Nanobody variants against a Fido domain-containing protein

The target was a Fido domain-containing protein: MIVDDPVFLSLGEVIEIHHDQIERYGGHPGIRDIGLLQSALAMPAAGFGGRFLHTDIFEMAAAYLFHIIQNHPFIGGNKRTGAVSSLVFLSLNSVEIEADEEEFEKTVLAVAEGKFHKAVVAEFFRKNCVLDDV

The starting nanobody, numbered sequentially rather than by an antibody scheme: QVQLQESGGGLVQAGGSLRLSCTTSGFESLLDIISWFRQAPGEEREFVGAIFLIFGDTDYADSVKGRFTISRDNAKNTFYLQMNSLKTEDTAVYYCARTPYLLRRRGEYVWGQGTQVTVSS

Here is the predicted structure of the unmutated complex.
């Protein structure tokens, strides 16, 4: 099912996602705080004593969404960049999410409003994942 | 796996309107993009517009902006291309396609079979 050696997003890949989201949806492009961006992108792979802090692929994906949104590292498009980065991370690890777009949007907004922690996002992904057909 | 089928093509007078449908079956990822293309005889397929499933935003070729609109039905298994103020140069076979979001890595499109739109002067 889930790969045991996750493929993480690079800084460059997240910046590419950001620019694509700004081009498609508008807003102001650019990095507001590179330190906060780097901090957010370190969280999915964060660990202690040789173990990941986020123990499955869904928690790692949720960490991208949550920490990009909460750290606000871009001038604009932080919600969209966080949301798309989490989905792209899952896709790179052979997990696709099939869900109601409005439900996902409400989940993202609730994170931005400080109402949902990343555990809620991880459960949303876990509930709505579609794995490769066997 | 994912299958796409267009319908709603036909003959329409210039200045008229037509709505095409693209019915999808199978898996649709939140990362998927549903696109419309068209191809006139002897020409390459031309991008018309797209709807991004994440947040539902749309994008259009300059030649159709303001005249064409992409939308999705409430049941979320059908996508529409509403074509208004049609011109004779809009005559083409129209295709819907599923394209993966991951830029430039996998350009494998899943295509429908096409529906003919003919705009008479």
């Amino acid at each position: 099912m889930i790969v045991d050696d996750p493929v993480f997003l690079s800084l460059g890949e997240v910046i590419e996602i950001h620019h694509d989201q700004i081009e498609r949806y508008g807003g102001h492009p650019g990095i507001r705080d590179i330190g906060l961006l780097q901090s957010a992108l370190a969280m999915p792979a964060a660990g202690f004593g040789g173990r990941f802090l986020h123990t499955d692929i869904f928690e790692m994906a949720a960490a991208y969404l949550f920490h990009i949104i909460q750290n606000h590292p871009f001038i604009g498009g932080n919600k969209r960049t966080g949301a798309v980065s989490s989905l792209v991370f899952l896709s790179l690890n052979s997990v696709e999410i099939e869900a109601d777009e409005e439900e996902f949007e409400k989940t993202v907004l609730a994170v931005a409003e400080g109402k949902f922690h990343k555990a809620v996002v991880a459960e949303f992904f876990r509930k709505n994942c579609v794995l490769d057909d066997v | 796996q994912v299958q796409l089928q267009e319908s709603g093509g036909g003959l329409v007078q210039a200045g008229g309107s037509l709505r095409l449908s693209c019915t999808t079956s199978g898996f649709e990822s939140l990362l998927d993009i549903i696109s419309w293309f068209r191809q006139a005889p002897g020409e390459e397929r031309e991008f018309v517009g797209a709807i991004f499933l994440i947040f539902g935003d749309t994008d259009y070729a300059d030649s159709v902006k303001g005249r064409f609109t992409i939308s999705r039905d409430n049941a979320k298994n059908t996508f529409y291309l509403q074509m208004n103020s049609l011109k004779t140069e809009d005559t083409a076979v129209y295709y819907c396609a599923r394209t993966p979001y991951l830029l430039r890595r996998r350009g494998e499109y899943v295509w429908g079979q096409g529906t003919q739109v003919t705009v008479s002067s």

Nothing was measured in the lab; every structure and every effect was a computational prediction.

The first design changed F52 in the binder's CDR2 to proline (F52P), and predicted affinity stayed about level. The phenylalanine had rested against target R24, whereas proline met neighbouring Y25, and the contacts of binder I54 and F55 shifted. These exchanges may have balanced out. The start remained the parent sequence.

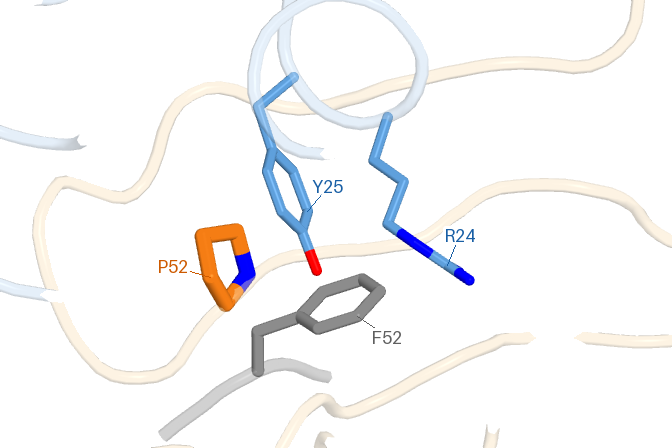
F52P beside target R24 and Y25, with the old side chain gray, the new one orange and target residues blue. Only one of the repeated predictions is pictured each time, with dashes for its possible hydrogen bonds; a bond that most other predictions lack is treated as absent in the text.

L31R, in CDR1, decreased predicted affinity. The leucine had sat against target L87 and V88, a nonpolar helical surface that probably suited a charged side chain poorly. The variant could not be placed reliably.

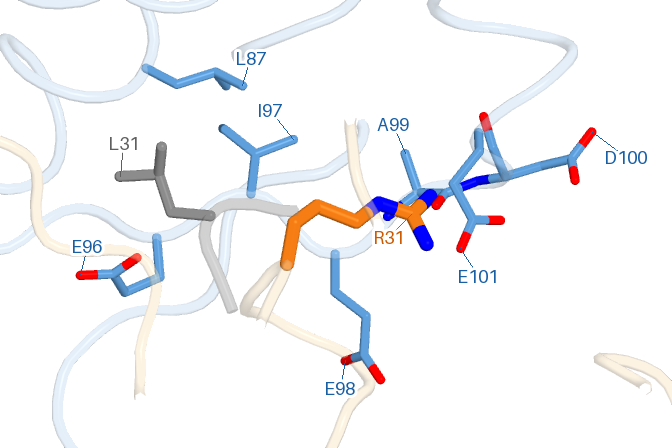
L31R laid onto the parent's pose, near target L87 and E96 to E101.

R104I, in CDR3, was expected to make little difference. The arginine had only grazed target E16, and isoleucine found no consistent partner, so there was apparently little to lose.

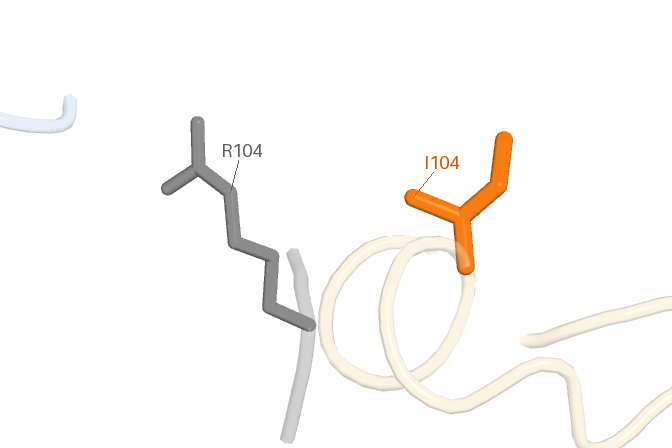
R104I, with the parent laid onto the variant's pose.

Together, L30F and Y101N were expected to hurt. Binder L30 had nestled among target L87, I97, A99, E101 and F104, while binder Y101 had hydrogen-bonded to target D20 and covered V84 and V88. No dependable pose emerged. Crowding at position 30, loss of the tyrosine ring, or both could have been responsible.

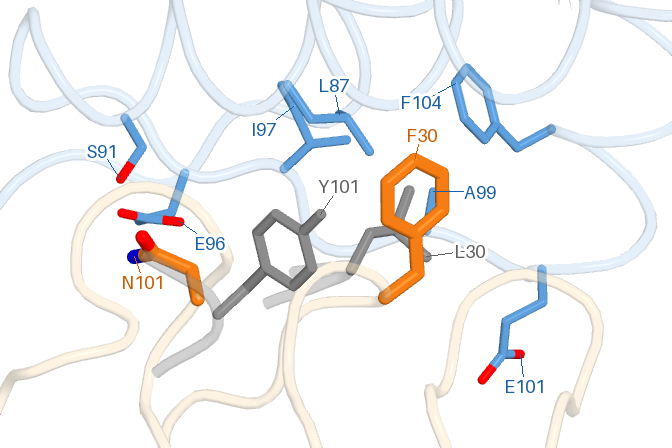
L30F and Y101N laid onto the parent's pose, with target L87, I97, A99 and F104.

With L53W, in CDR2, predicted affinity decreased. The leucine had made only marginal contact with target E101, and the variant's placement was uncertain. Tryptophan may have been too bulky, though the contacts did not establish this.

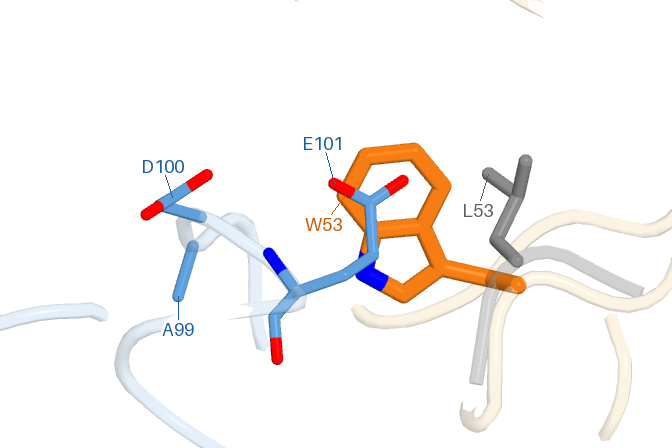
L53W laid onto the parent's pose, near target A99, D100 and E101.

P100H, in CDR3, increased predicted affinity greatly. Proline had lacked a stable partner, but histidine hydrogen-bonded to target S91 and E96 and lay against the latter. Further along the loop, binder R104 and R105 gained salt bridges to target D20 and E16, although R104 also approached the like-charged target R24. Replacing proline plausibly both supplied a polar ring and let the loop settle differently. This design became the parent sequence.

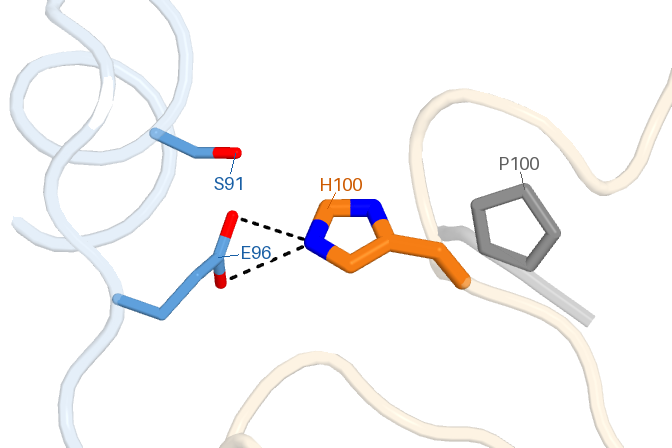
P100H with target S91 and E96.

Pairing F55Y with L102F brought a large decrease in predicted affinity. At binder position 55, tyrosine kept contact with target R80 and E105 but lost A83. Binder F102 met target V88 and L92, as leucine had, and binder R104 lost its salt bridge to target D20. Either enlarged side chain might have disturbed the fit.

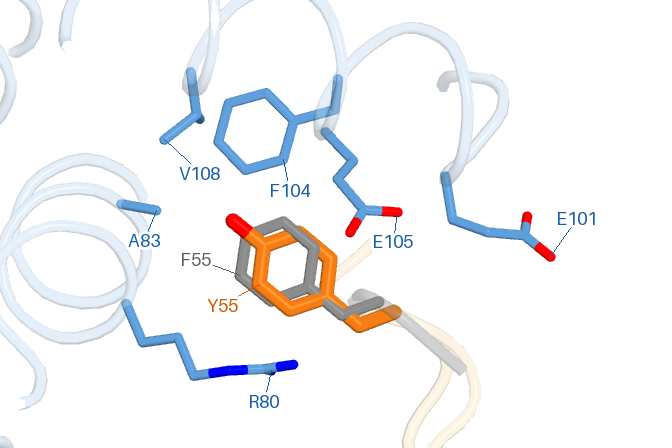
F55Y among target R80, A83, E105 and V108.

L30V with D57V was expected to hurt considerably. Binder V30 preserved the backbone hydrogen bond to target I97 and picked up E98, but no longer reached E101 or F104. Binder V57 still touched target Y25, without the aspartate's hydrogen bond to it or its salt bridge to target R80. The effects of these losses could not be separated.

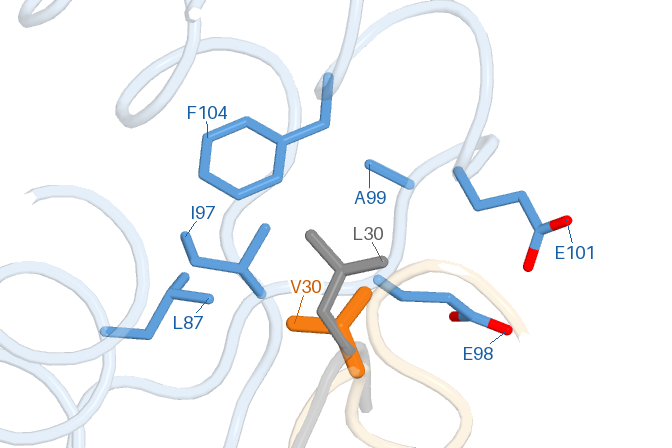
L30V among target L87, I97, E98, A99, E101 and F104.

Predicted affinity decreased sharply with L31F and R104K. In the parent sequence, binder L31 had contacted target L87 and V88, and binder R104 had paired with target D20. The variant had no trustworthy pose. Since lysine retained the positive charge, the larger ring at 31 was a reasonable but unproven suspect.

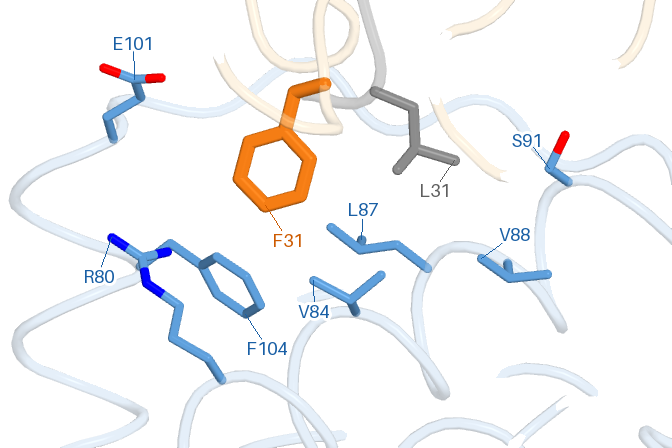
L31F near target V84, L87, V88 and S91.

L30W alone caused a large decrease in predicted affinity. The leucine had occupied the mostly nonpolar pocket around target L87, I97, A99 and F104. Tryptophan could not be modelled there with confidence, which suggested that its double ring exceeded the available room.

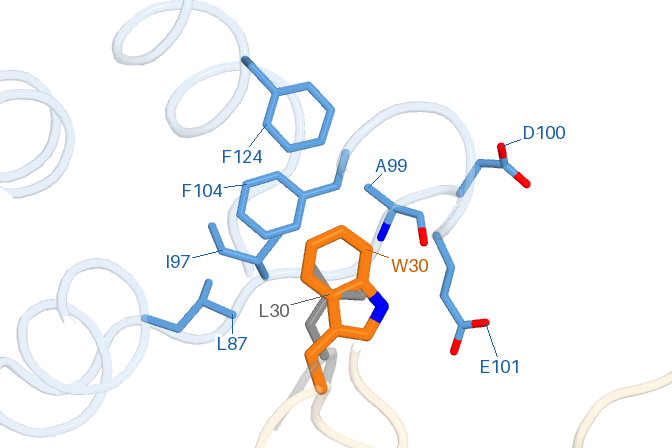
L30W with target L87, I97, A99, F104 and F124.

I54A, in CDR2, was expected to help. Isoleucine had pressed against target L87 and F104, which alanine merely brushed. Meanwhile binder F52 moved from target R24 to Y25 and V84, and binder F55 gained target V108. A smaller side chain may have allowed the surrounding loop to seat better. The change was carried forward into the parent sequence.

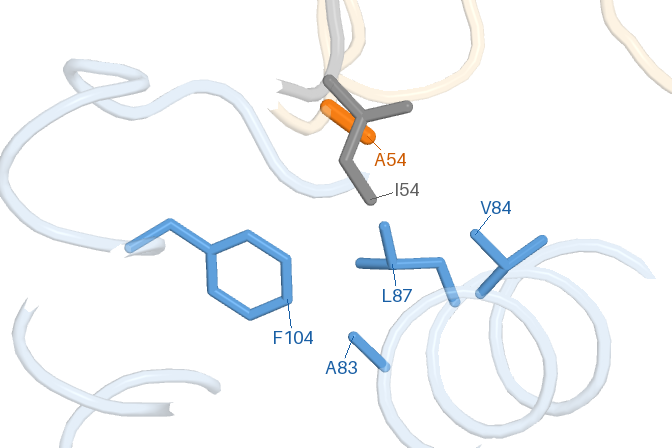
I54A facing target A83, V84, L87 and F104.

The combination of E28L and G56S increased predicted affinity. Binder E28 had made a backbone hydrogen bond to target E98, whereas leucine only skimmed I97 and E98. Binder S56 lightly touched target E101, where glycine had had no steady partner, and binder K76 lost its packing against target D100. These contacts did not explain the gain, though removing a negative charge near an acidic stretch might have contributed. Both changes entered the parent sequence.

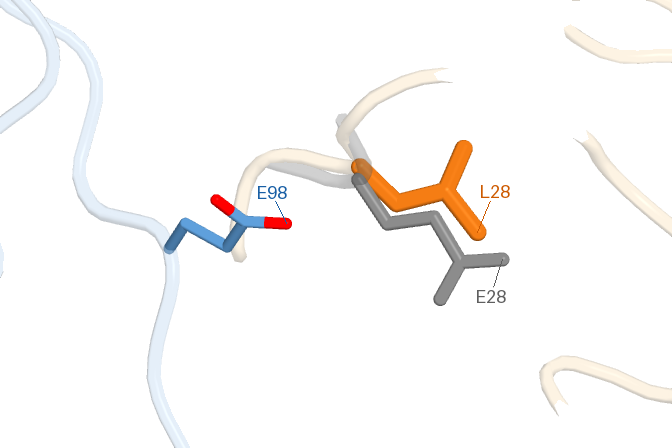
E28L beside target E98.

D57S left predicted affinity essentially unchanged, and the parent sequence was retained. Serine stayed against target Y25 but gave up the salt bridge to target R80, implying that this charge pair was dispensable in this background.

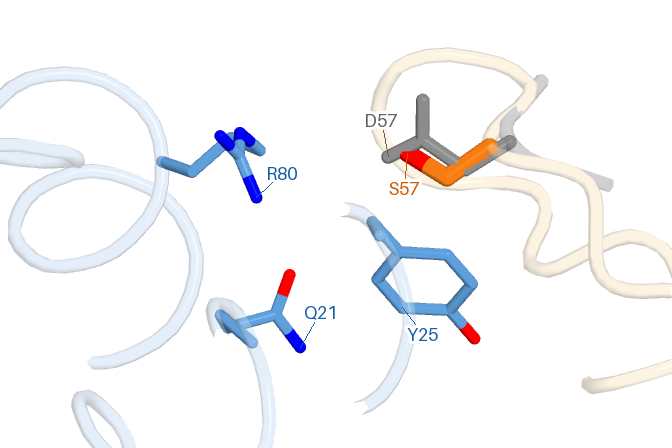
D57S with target Q21, Y25 and R80.

L53I was expected neither to help nor to hurt, and was not kept. Both side chains made only glancing contact with target E101. Unlike tryptophan, isoleucine matched leucine in size, which may be why it was tolerated.

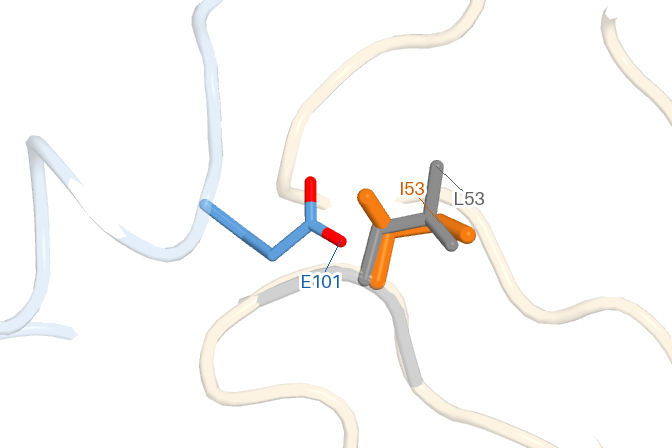
L53I beside target E101.

After A54V, predicted affinity was about the same, so alanine stayed. Valine restored packing against target L87 and F104. Binder F52 returned from target Y25 and V84 to R24, which binder D57 also contacted, and binder Y101 lost a hydrogen bond to target Q21. The placement of F52 was therefore unlikely to explain alanine's earlier advantage alone; being smaller than isoleucine perhaps sufficed.

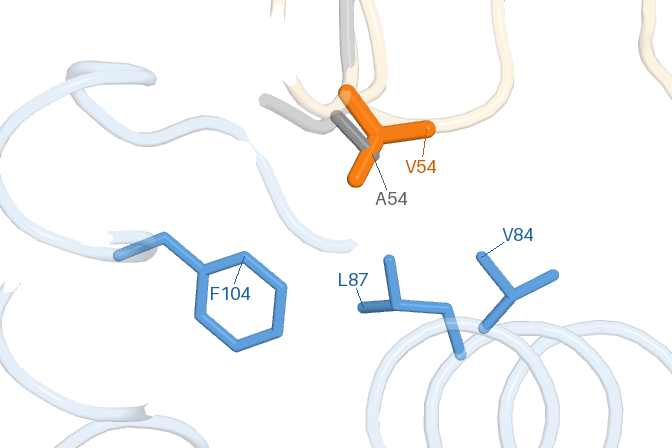
A54V facing target V84, L87 and F104.

Combining L30V with D57A decreased predicted affinity. Valine retained the backbone hydrogen bond to target I97 and most of leucine's neighbours, losing target E101. Alanine kept target Y25 but lost the salt bridge to R80. Because D57S had shed that bridge without penalty, the shorter side chain at binder position 30 seemed the likelier cause, although L30V was never tested alone.

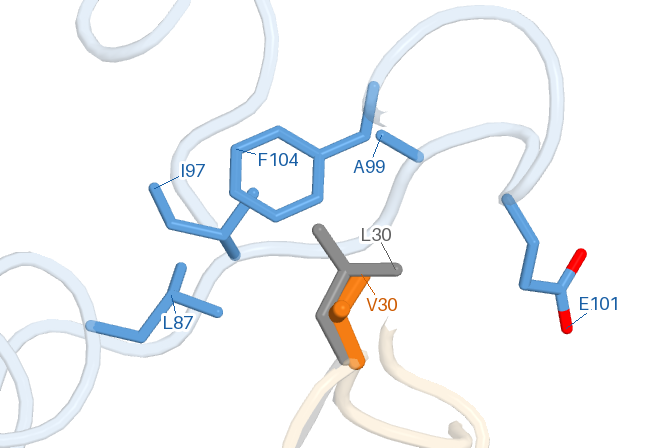
L30V among target L87, I97, A99, E101 and F104.

The best design overall carried E28L, I54A, G56S and P100H, with a confidently modelled interface and predicted affinity far above that of the start: QVQLQESGGGLVQAGGSLRLSCTTSGFLSLLDIISWFRQAPGEEREFVGAIFLAFSDTDYADSVKGRFTISRDNAKNTFYLQMNSLKTEDTAVYYCARTHYLLRRRGEYVWGQGTQVTVSS

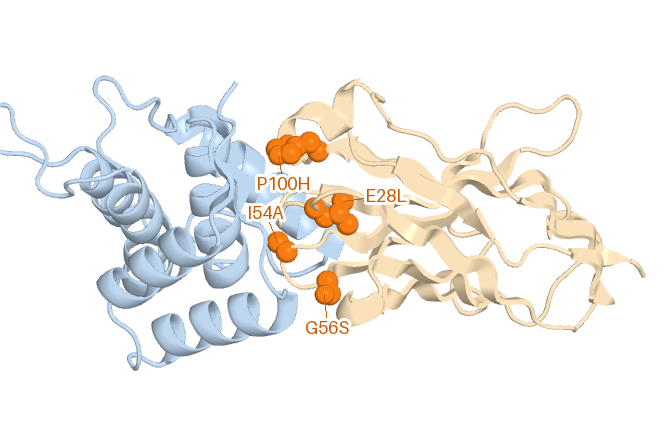
The final complex, with the target pale blue, the binder pale orange and side chains that differ from the start as orange spheres.

For this target, the predictions favored a closely fitted nonpolar core bordered by polar contacts. In CDR1 they favored leucine at 30, in the pocket around target L87, I97 and F104, and at 31, against target L87 and V88. Binder F27 and S29 contacted target E96, and framework R72 paired with target E101, but none of these three was varied.

In CDR3, the clearest preference was for histidine at 100, hydrogen-bonding to target S91 and E96. The best design also kept binder Y101 and L102 over target V88, and binder R104 and R105 opposite the acidic target D20 and E16. In CDR2, the predictions favored alanine or valine at 54 beside a retained F55, and tolerated proline at 52 and serine at 57. Binder L28 and S56 were favored as a pair.

The predictions argued against tryptophan at binder positions 30 and 53 and arginine at 31. They also disfavored the paired changes that resized L30 or L31 or enlarged F55 and L102, although the blame within each pair remained uncertain.